# Fitting a minibinder to a Knr4/Smi1-like protein

Our target was a Knr4/Smi1-like domain-containing protein from Pseudomonadota: MKTYTLADVAQLINKYPDVIDFGTAEDAPDDILIEKAERTLGLQFTSSYKSFLKNYGGGEIGCEEIFSIYGVDFETVYGGDIVYNRLTEMKNGLAKSQQLVVSRTDFGETFYFDYSQFQDGECPLYFEVISGDPLYYASNFYEFLCKRIKDHAGEDS

We began with this 63-residue minibinder: MPPPERLEEFLRRFRAAVRASGGRLPRDRVQAFRDEFERNLAGDFPPQLVKAVLRRIERRARR

Predicted complex (target, then binder):
Amino acid sequence: MKTYTLADVAQLINKYPDVIDFGTAEDAPDDILIEKAERTLGLQFTSSYKSFLKNYGGGEIGCEEIFSIYGVDFETVYGGDIVYNRLTEMKNGLAKSQQLVVSRTDFGETFYFDYSQFQDGECPLYFEVISGDPLYYASNFYEFLCKRIKDHAGEDS
Amino acid sequence: MPPPERLEEFLRRFRAAVRASGGRLPRDRVQAFRDEFERNLAGDFPPQLVKAVLRRIERRARR
């Protein structure tokens, strides 16, 4: 069973530059903002998600946004901010316990961290579609990113 | 329309234009989206988000 790493993500970014629109380490939210986001959400981000933030800041895979942290006022910033998204779900009565949404697609797929399985600084990601049961997707955020890149690049047959 | 929703709608239009053009836009189209964002939206958002949006727009220009 393959354990995905940041190097695997970097390899795919180099292989498929037209699919990916990420920032660099200069675009990373600082540690103070990350800690504020964690306090606001009442959770600890996974190590693989923080690594993504710190190395890339945020961006898109195939025009699908991967939620990031843009802060300062999380209640008014915008829908690509992971904290803003969660707070908006809470306001609308749509927030699900122990689930942190990180991306939504134009096809109605919602990808989320399953914090009921948080262990040793990581947790798996699942997705669901309207009227469907949740489906396992990835063991950590590196695998999530790699699978999303490969899907948008057409490596699945 | 509140600023978060205006940015979301702007990005939706930009992404649709990118898809319709096969992933890249002519420079004049990229410049038009950049000018619209800077004129109508950028002042309402944190600097790091403004930088991220401008980067996303610029990366879609044809060489």

Let's look at the site. Target Y70, V77 and Y78 offered a largely nonpolar patch to the binder's first and third helices and a loop. Target acids, including D18, D21, D27, E60 and E65, paired with basic binder side chains. Every structure and binding outcome here was computed, and nothing was measured.

Each variant was built on the running best. Throughout, the replaced residues are the binder's, and the partners they touch are the target's.

## The tyrosine patch and its neighbors

Variant 1 changed R to N at position 15, R to H at 19 and L to W at 49. Both arginines had touched target C63, with R15 pairing with E60 and E65, and R19 with D106. L49 had rested on Y70 and Y78. Predicted binding fell sharply, and no reliable pose emerged. Lost charge or crowding could have been responsible.

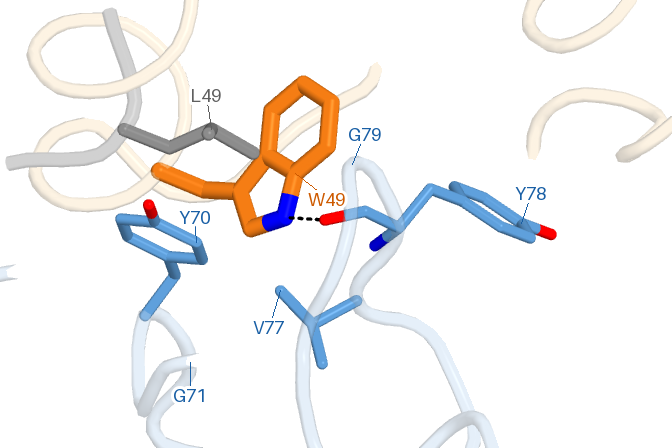
L to W at position 49, with the old side chain gray, the new one orange, and target residues including Y70 and Y78 blue. Here and below, any dashes link polar atoms that lie close in one sampled model; only those that persist from model to model count as bonds in the text.

Variant 2 combined R to A at position 15, R to E at 24 and L to Y at 49. R15 and L49 had the partners just described, while loop residue R24 paired with target D18. The modelled interaction became far weaker. The binder could not be placed confidently, perhaps because it had shed positive charge against an acidic surface.

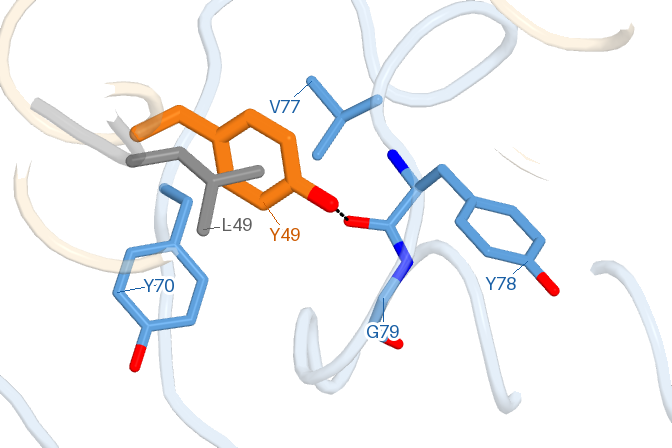
L to Y at position 49, near target Y70, V77 and Y78.

Variant 3 made L to M at position 11, which touched target Y78, and Q to L at 48, which only grazed E26, D27 and Y70. Predicted binding improved, making this the running best. M11 kept its partner, while L48 settled against D27, P29 and Y70. Fuller nonpolar packing plausibly helped, though neither replacement was tested alone.

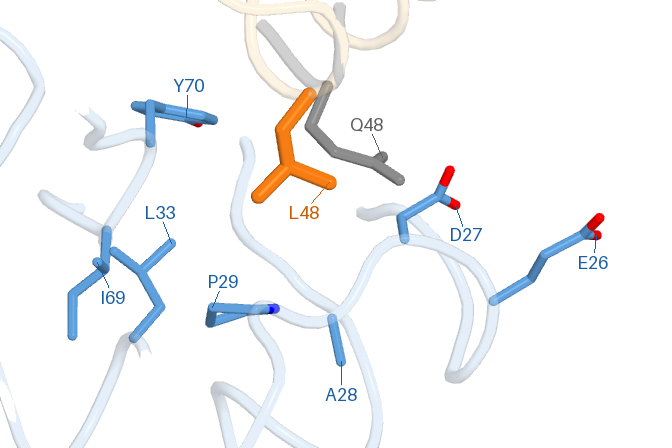
Q to L at position 48, near target D27, P29 and Y70.

Variant 4 changed E to F at position 8 and R to H at 56. E8 had touched target Y78 and hydrogen-bonded to the G79 backbone; R56 had paired with E60 and E65 and hydrogen-bonded to Y70. Predicted binding was greatly reduced. No dependable pose remained, possibly because those polar links were disrupted.

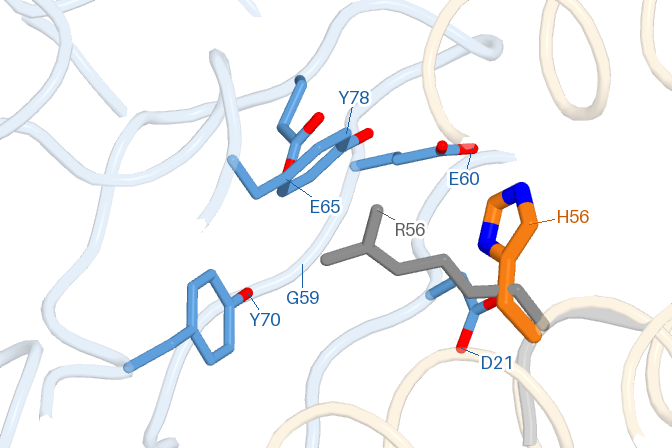
R to H at position 56, overlaid on the earlier pose near target E60, E65 and Y70.

Variant 5 revisited L to Y at position 49, on the target tyrosines, adding R to N at 63, which had no stable partner. The modelled interaction was much weaker, and its geometry uncertain. An aromatic ring may be too bulky at 49, although it never appeared without other replacements.

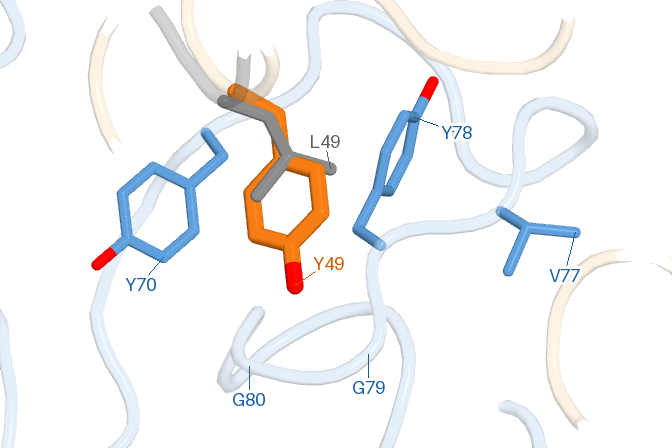
L to Y at position 49, beside target Y70 and Y78.

## The strand around target D21 and the loop around V77

Variant 6 changed only R to F at position 59, in the third helix. The arginine had touched target D18 and D21 and hydrogen-bonded to the backbones of P17, D18 and I20. The modelled interaction got stronger, and this became the running best. F59 lay against D18, I20 and D21, while binder R63 gained a salt bridge to D18. A broad ring apparently suited this surface better than a flexible hydrogen-bond donor.

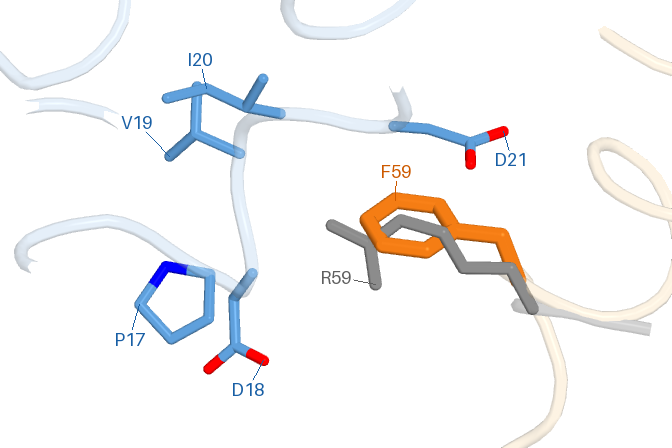
R to F at position 59, near target D18, I20 and D21.

Variant 7 made P to A at position 4, which touched target T76, V77 and Y84, and E to D at 8, which met Y78 and G79. Predicted binding was essentially unchanged, so the running best stayed. A4 retained only Y84 and D8 kept its partners; small gains elsewhere may have balanced the lost packing.

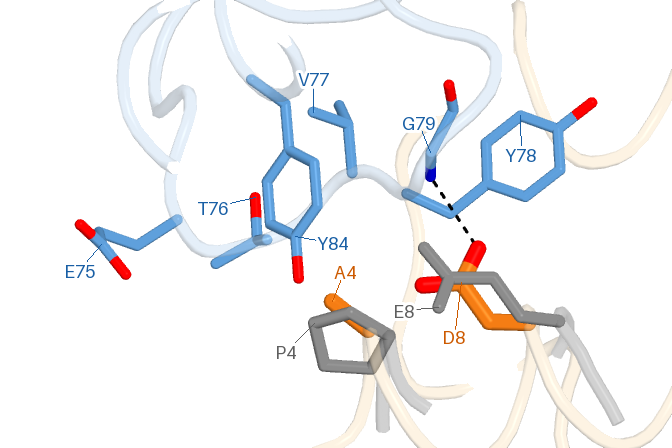
P to A at position 4 and E to D at 8, near target Y78, G79 and Y84.

Variant 8 repeated both replacements and added F to H at position 45, a loop residue that had merely brushed target V77. Predicted binding improved, and all three entered the running best. H45 hydrogen-bonded to the V77 backbone, which phenylalanine's ring cannot do. Comparison with variant 7 pointed to histidine as the useful difference.

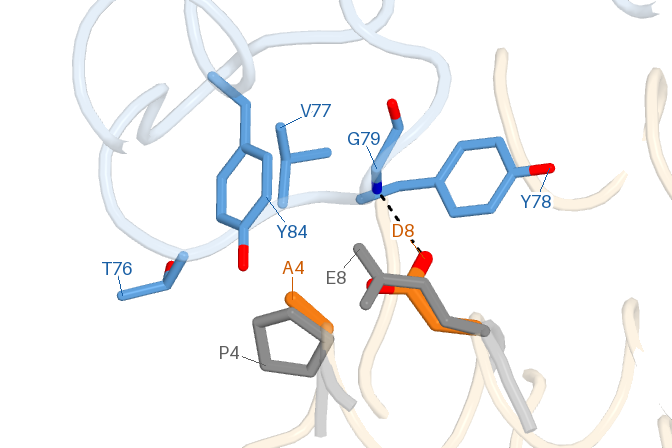
P to A at position 4 and E to D at 8, beside target V77, G79 and Y84.

Variant 9 changed R to K at position 56, which engaged target E60, E65 and Y70, and F to H at 59, which covered D18, I20 and D21. The modelled interaction weakened. K56 paired with the acids but lost the Y70 hydrogen bond, and H59 touched only D21. Either loss could have mattered.

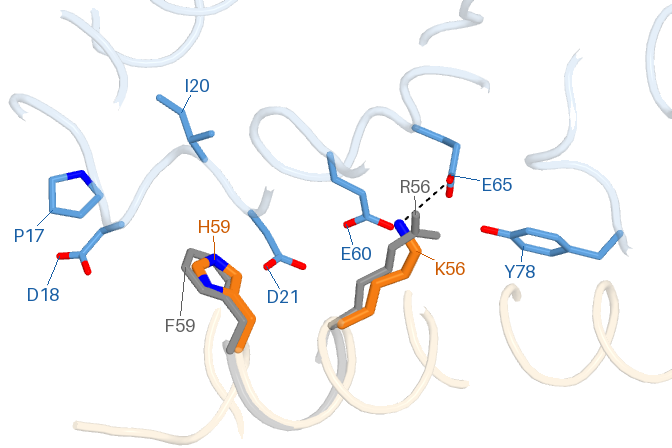
R to K at position 56 and F to H at 59, near target D21, E60 and E65.

Variant 10 tried L to N at position 49, against target Y70 and Y78. Predicted binding dropped steeply. N49 still touched both, and even added V77 and a hydrogen bond to the T76 backbone, but binder H45, P46 and L48 lost contacts. Burying a polar amide here probably cost more than it returned.

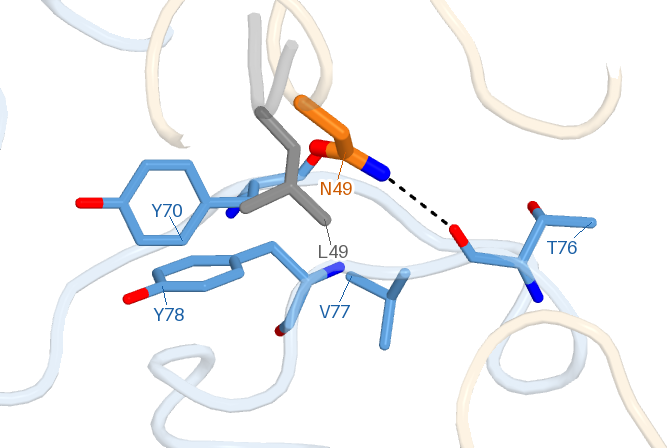
L to N at position 49, near target Y70, T76 and Y78.

## The binder's first helix and the margins

Variant 11 changed R to Y at position 12, S to R at 21 and R to E at 62, none of which had consistently touched the target. Predicted binding stayed about level, and the variant was not carried forward. The new residues found no lasting partners either, which likely explains the indifference.

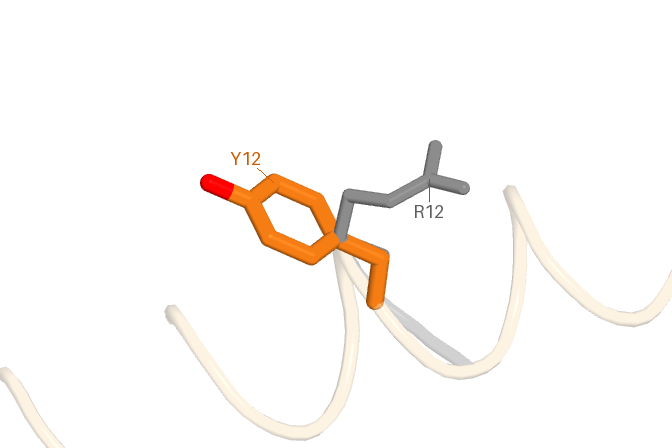
R to Y at position 12, with no target residue close enough to draw.

Variant 12 made L to T at position 7, on target Y78, and R to K at 15, which linked E60, E65, C63 and Y78. The modelled interaction got far weaker. T7 still touched Y78, while K15 kept C63 but traded the glutamates for D106 and lost Y78. Both poorer nonpolar packing and a redirected charge were plausible causes.

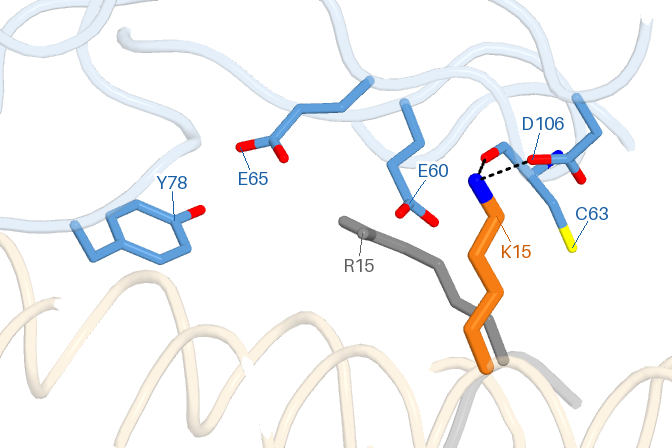
R to K at position 15, near target E60, C63, E65 and D106.

Variant 13 combined G to P at position 43 with R to E at 62, both loop positions without regular partners. Predicted binding was reduced. Neither new residue engaged the target, yet binder H45 lost its bond to V77, and binder L48 left Y70. Proline may have distorted the loop, though its effect was not isolated.

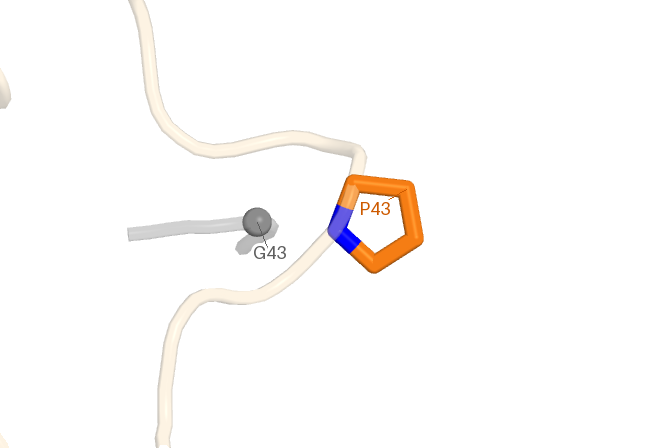
G to P at position 43, with no target residue within drawing range.

## Along the two helical faces

Variant 14 changed L to S at position 48, which sat on target D27, P29 and Y70, and F to V at 59, on D18, I20 and D21. A large reduction in predicted binding followed. S48 scarcely reached Y70 and V59 retained only D21, suggesting that the smaller side chains covered too little surface.

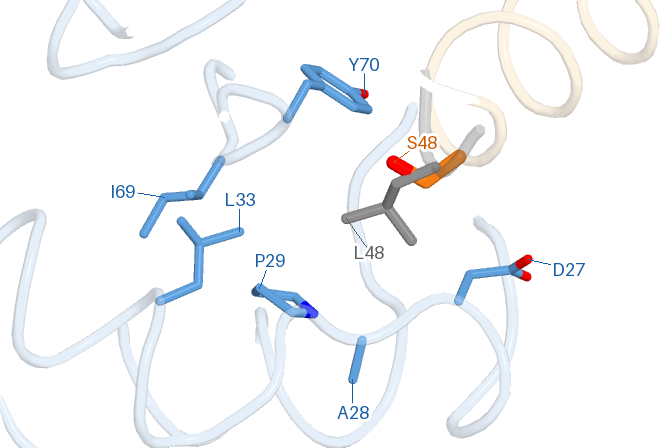
L to S at position 48, near target D27, P29 and Y70.

Variant 15 isolated R to N at position 56, the partner of target E60, E65 and Y70. The modelled interaction weakened drastically, leaving no trustworthy pose. Short, neutral asparagine presumably lacked the reach and charge to join those residues.

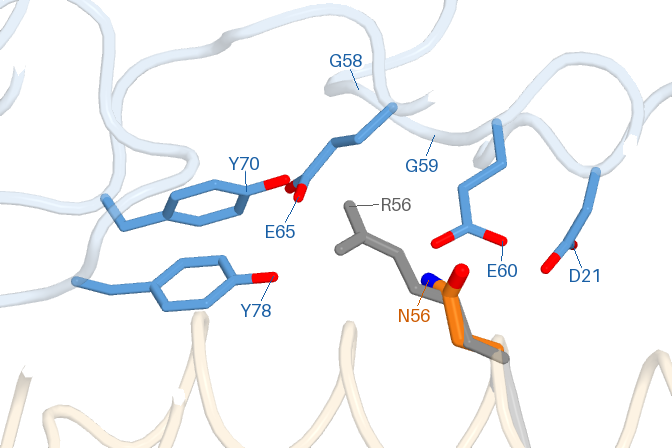
R to N at position 56, overlaid on the earlier pose near target E60, E65 and Y70.

Variant 16 made D to E at position 8, F to R at 59 and A to L at 61. D8 had bonded to target G79, F59 had covered D18, I20 and D21, and A61 had no steady partner. Predicted binding declined. E8 added packing, R59 regained backbone hydrogen bonds and L61 stayed free, while binder R60 lost its links to target E60 and G62. Losing the ring was a likely cause, consistent with variant 6.

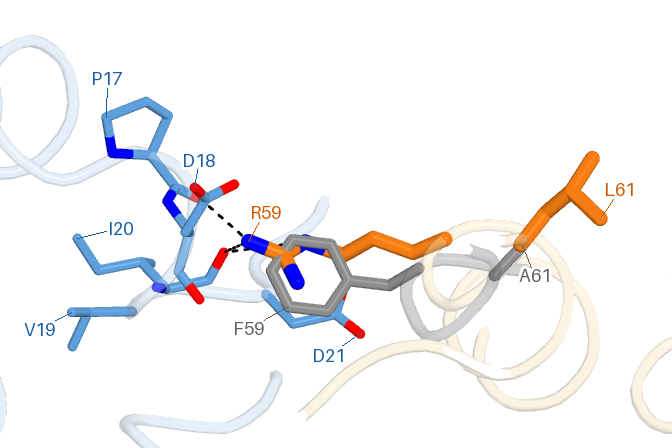
F to R at position 59 and A to L at 61, with target P17, I20 and D21.

Variant 17 changed V to W at position 18, on target C63, and R to Y at 60, which held target E60 and the G62 backbone. The modelled interaction was far weaker. W18 still touched C63, but Y60 offered E60 only a hydrogen bond, and the salt bridges to target D18 disappeared. Added bulk, lost charge or both may have shifted the fit.

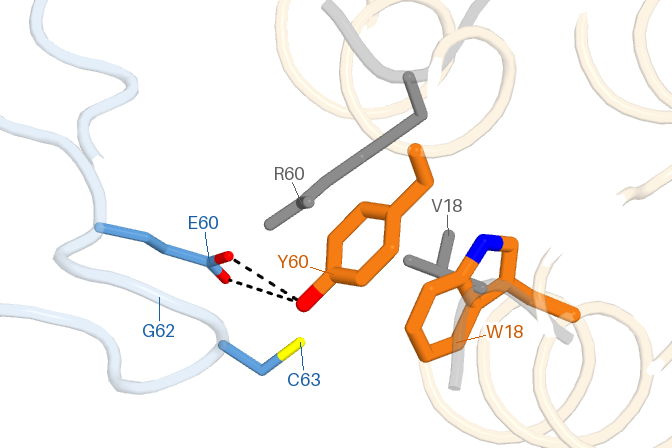
R to Y at position 60 and V to W at 18, near target E60, G62 and C63.

Variant 18 made just L to V at position 7, against target Y78. Predicted binding was greatly reduced. V7 still reached Y78, but binder H45 and P46 lost their contacts with V77, and binder V18 left C63. The shorter, beta-branched side chain may have changed how the first helix sat.

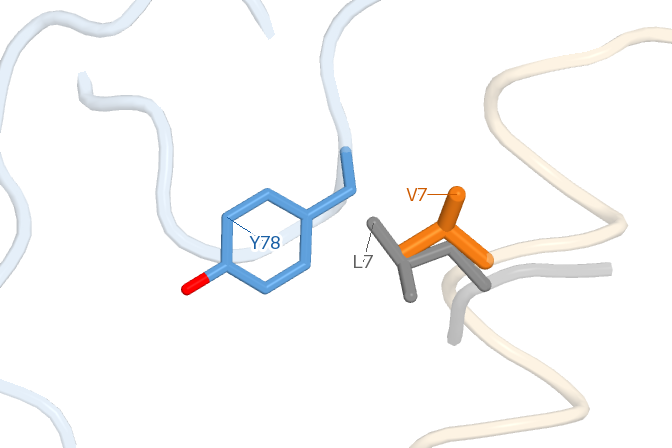
L to V at position 7, beside target Y78.

## The whole interface

The overall best was variant 8, with predicted binding far stronger than at the start: MPPAERLDEFMRRFRAAVRASGGRLPRDRVQAFRDEFERNLAGDHPPLLVKAVLRRIEFRARR

It carried six replacements: A4, D8, M11, H45, L48 and F59.

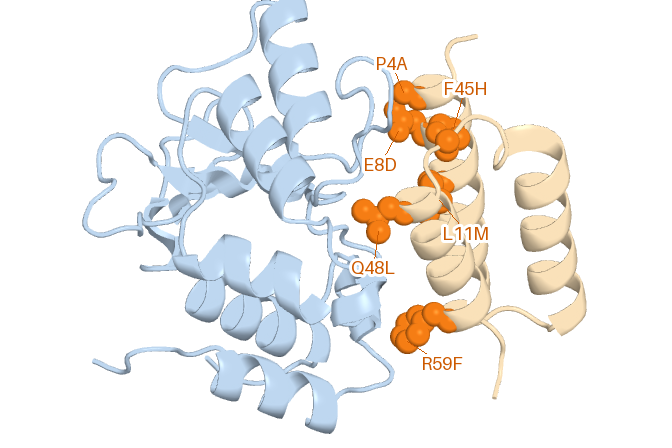
The final complex, with the target pale blue, the binder pale orange and side chains changed from the start as orange spheres.

So what does this target want? Around its Y70 and Y78, the predictions favored leucines at binder positions 7, 48 and 49, with histidine at 45 reaching the V77 backbone. Its E60 and E65 were best served by the binder's arginines at 15, 56 and 60, and the surface around its I20 by phenylalanine at 59.

The predictions argued against valine at 7, asparagine at 49 or 56, and arginine at 59. Less directly, because other replacements came along, they discouraged aromatic rings at 49, serine at 48, proline at 43, and lysine at 15 or 56. They favored well-fitted nonpolar side chains flanked by long, positively charged ones that reach the target's acids.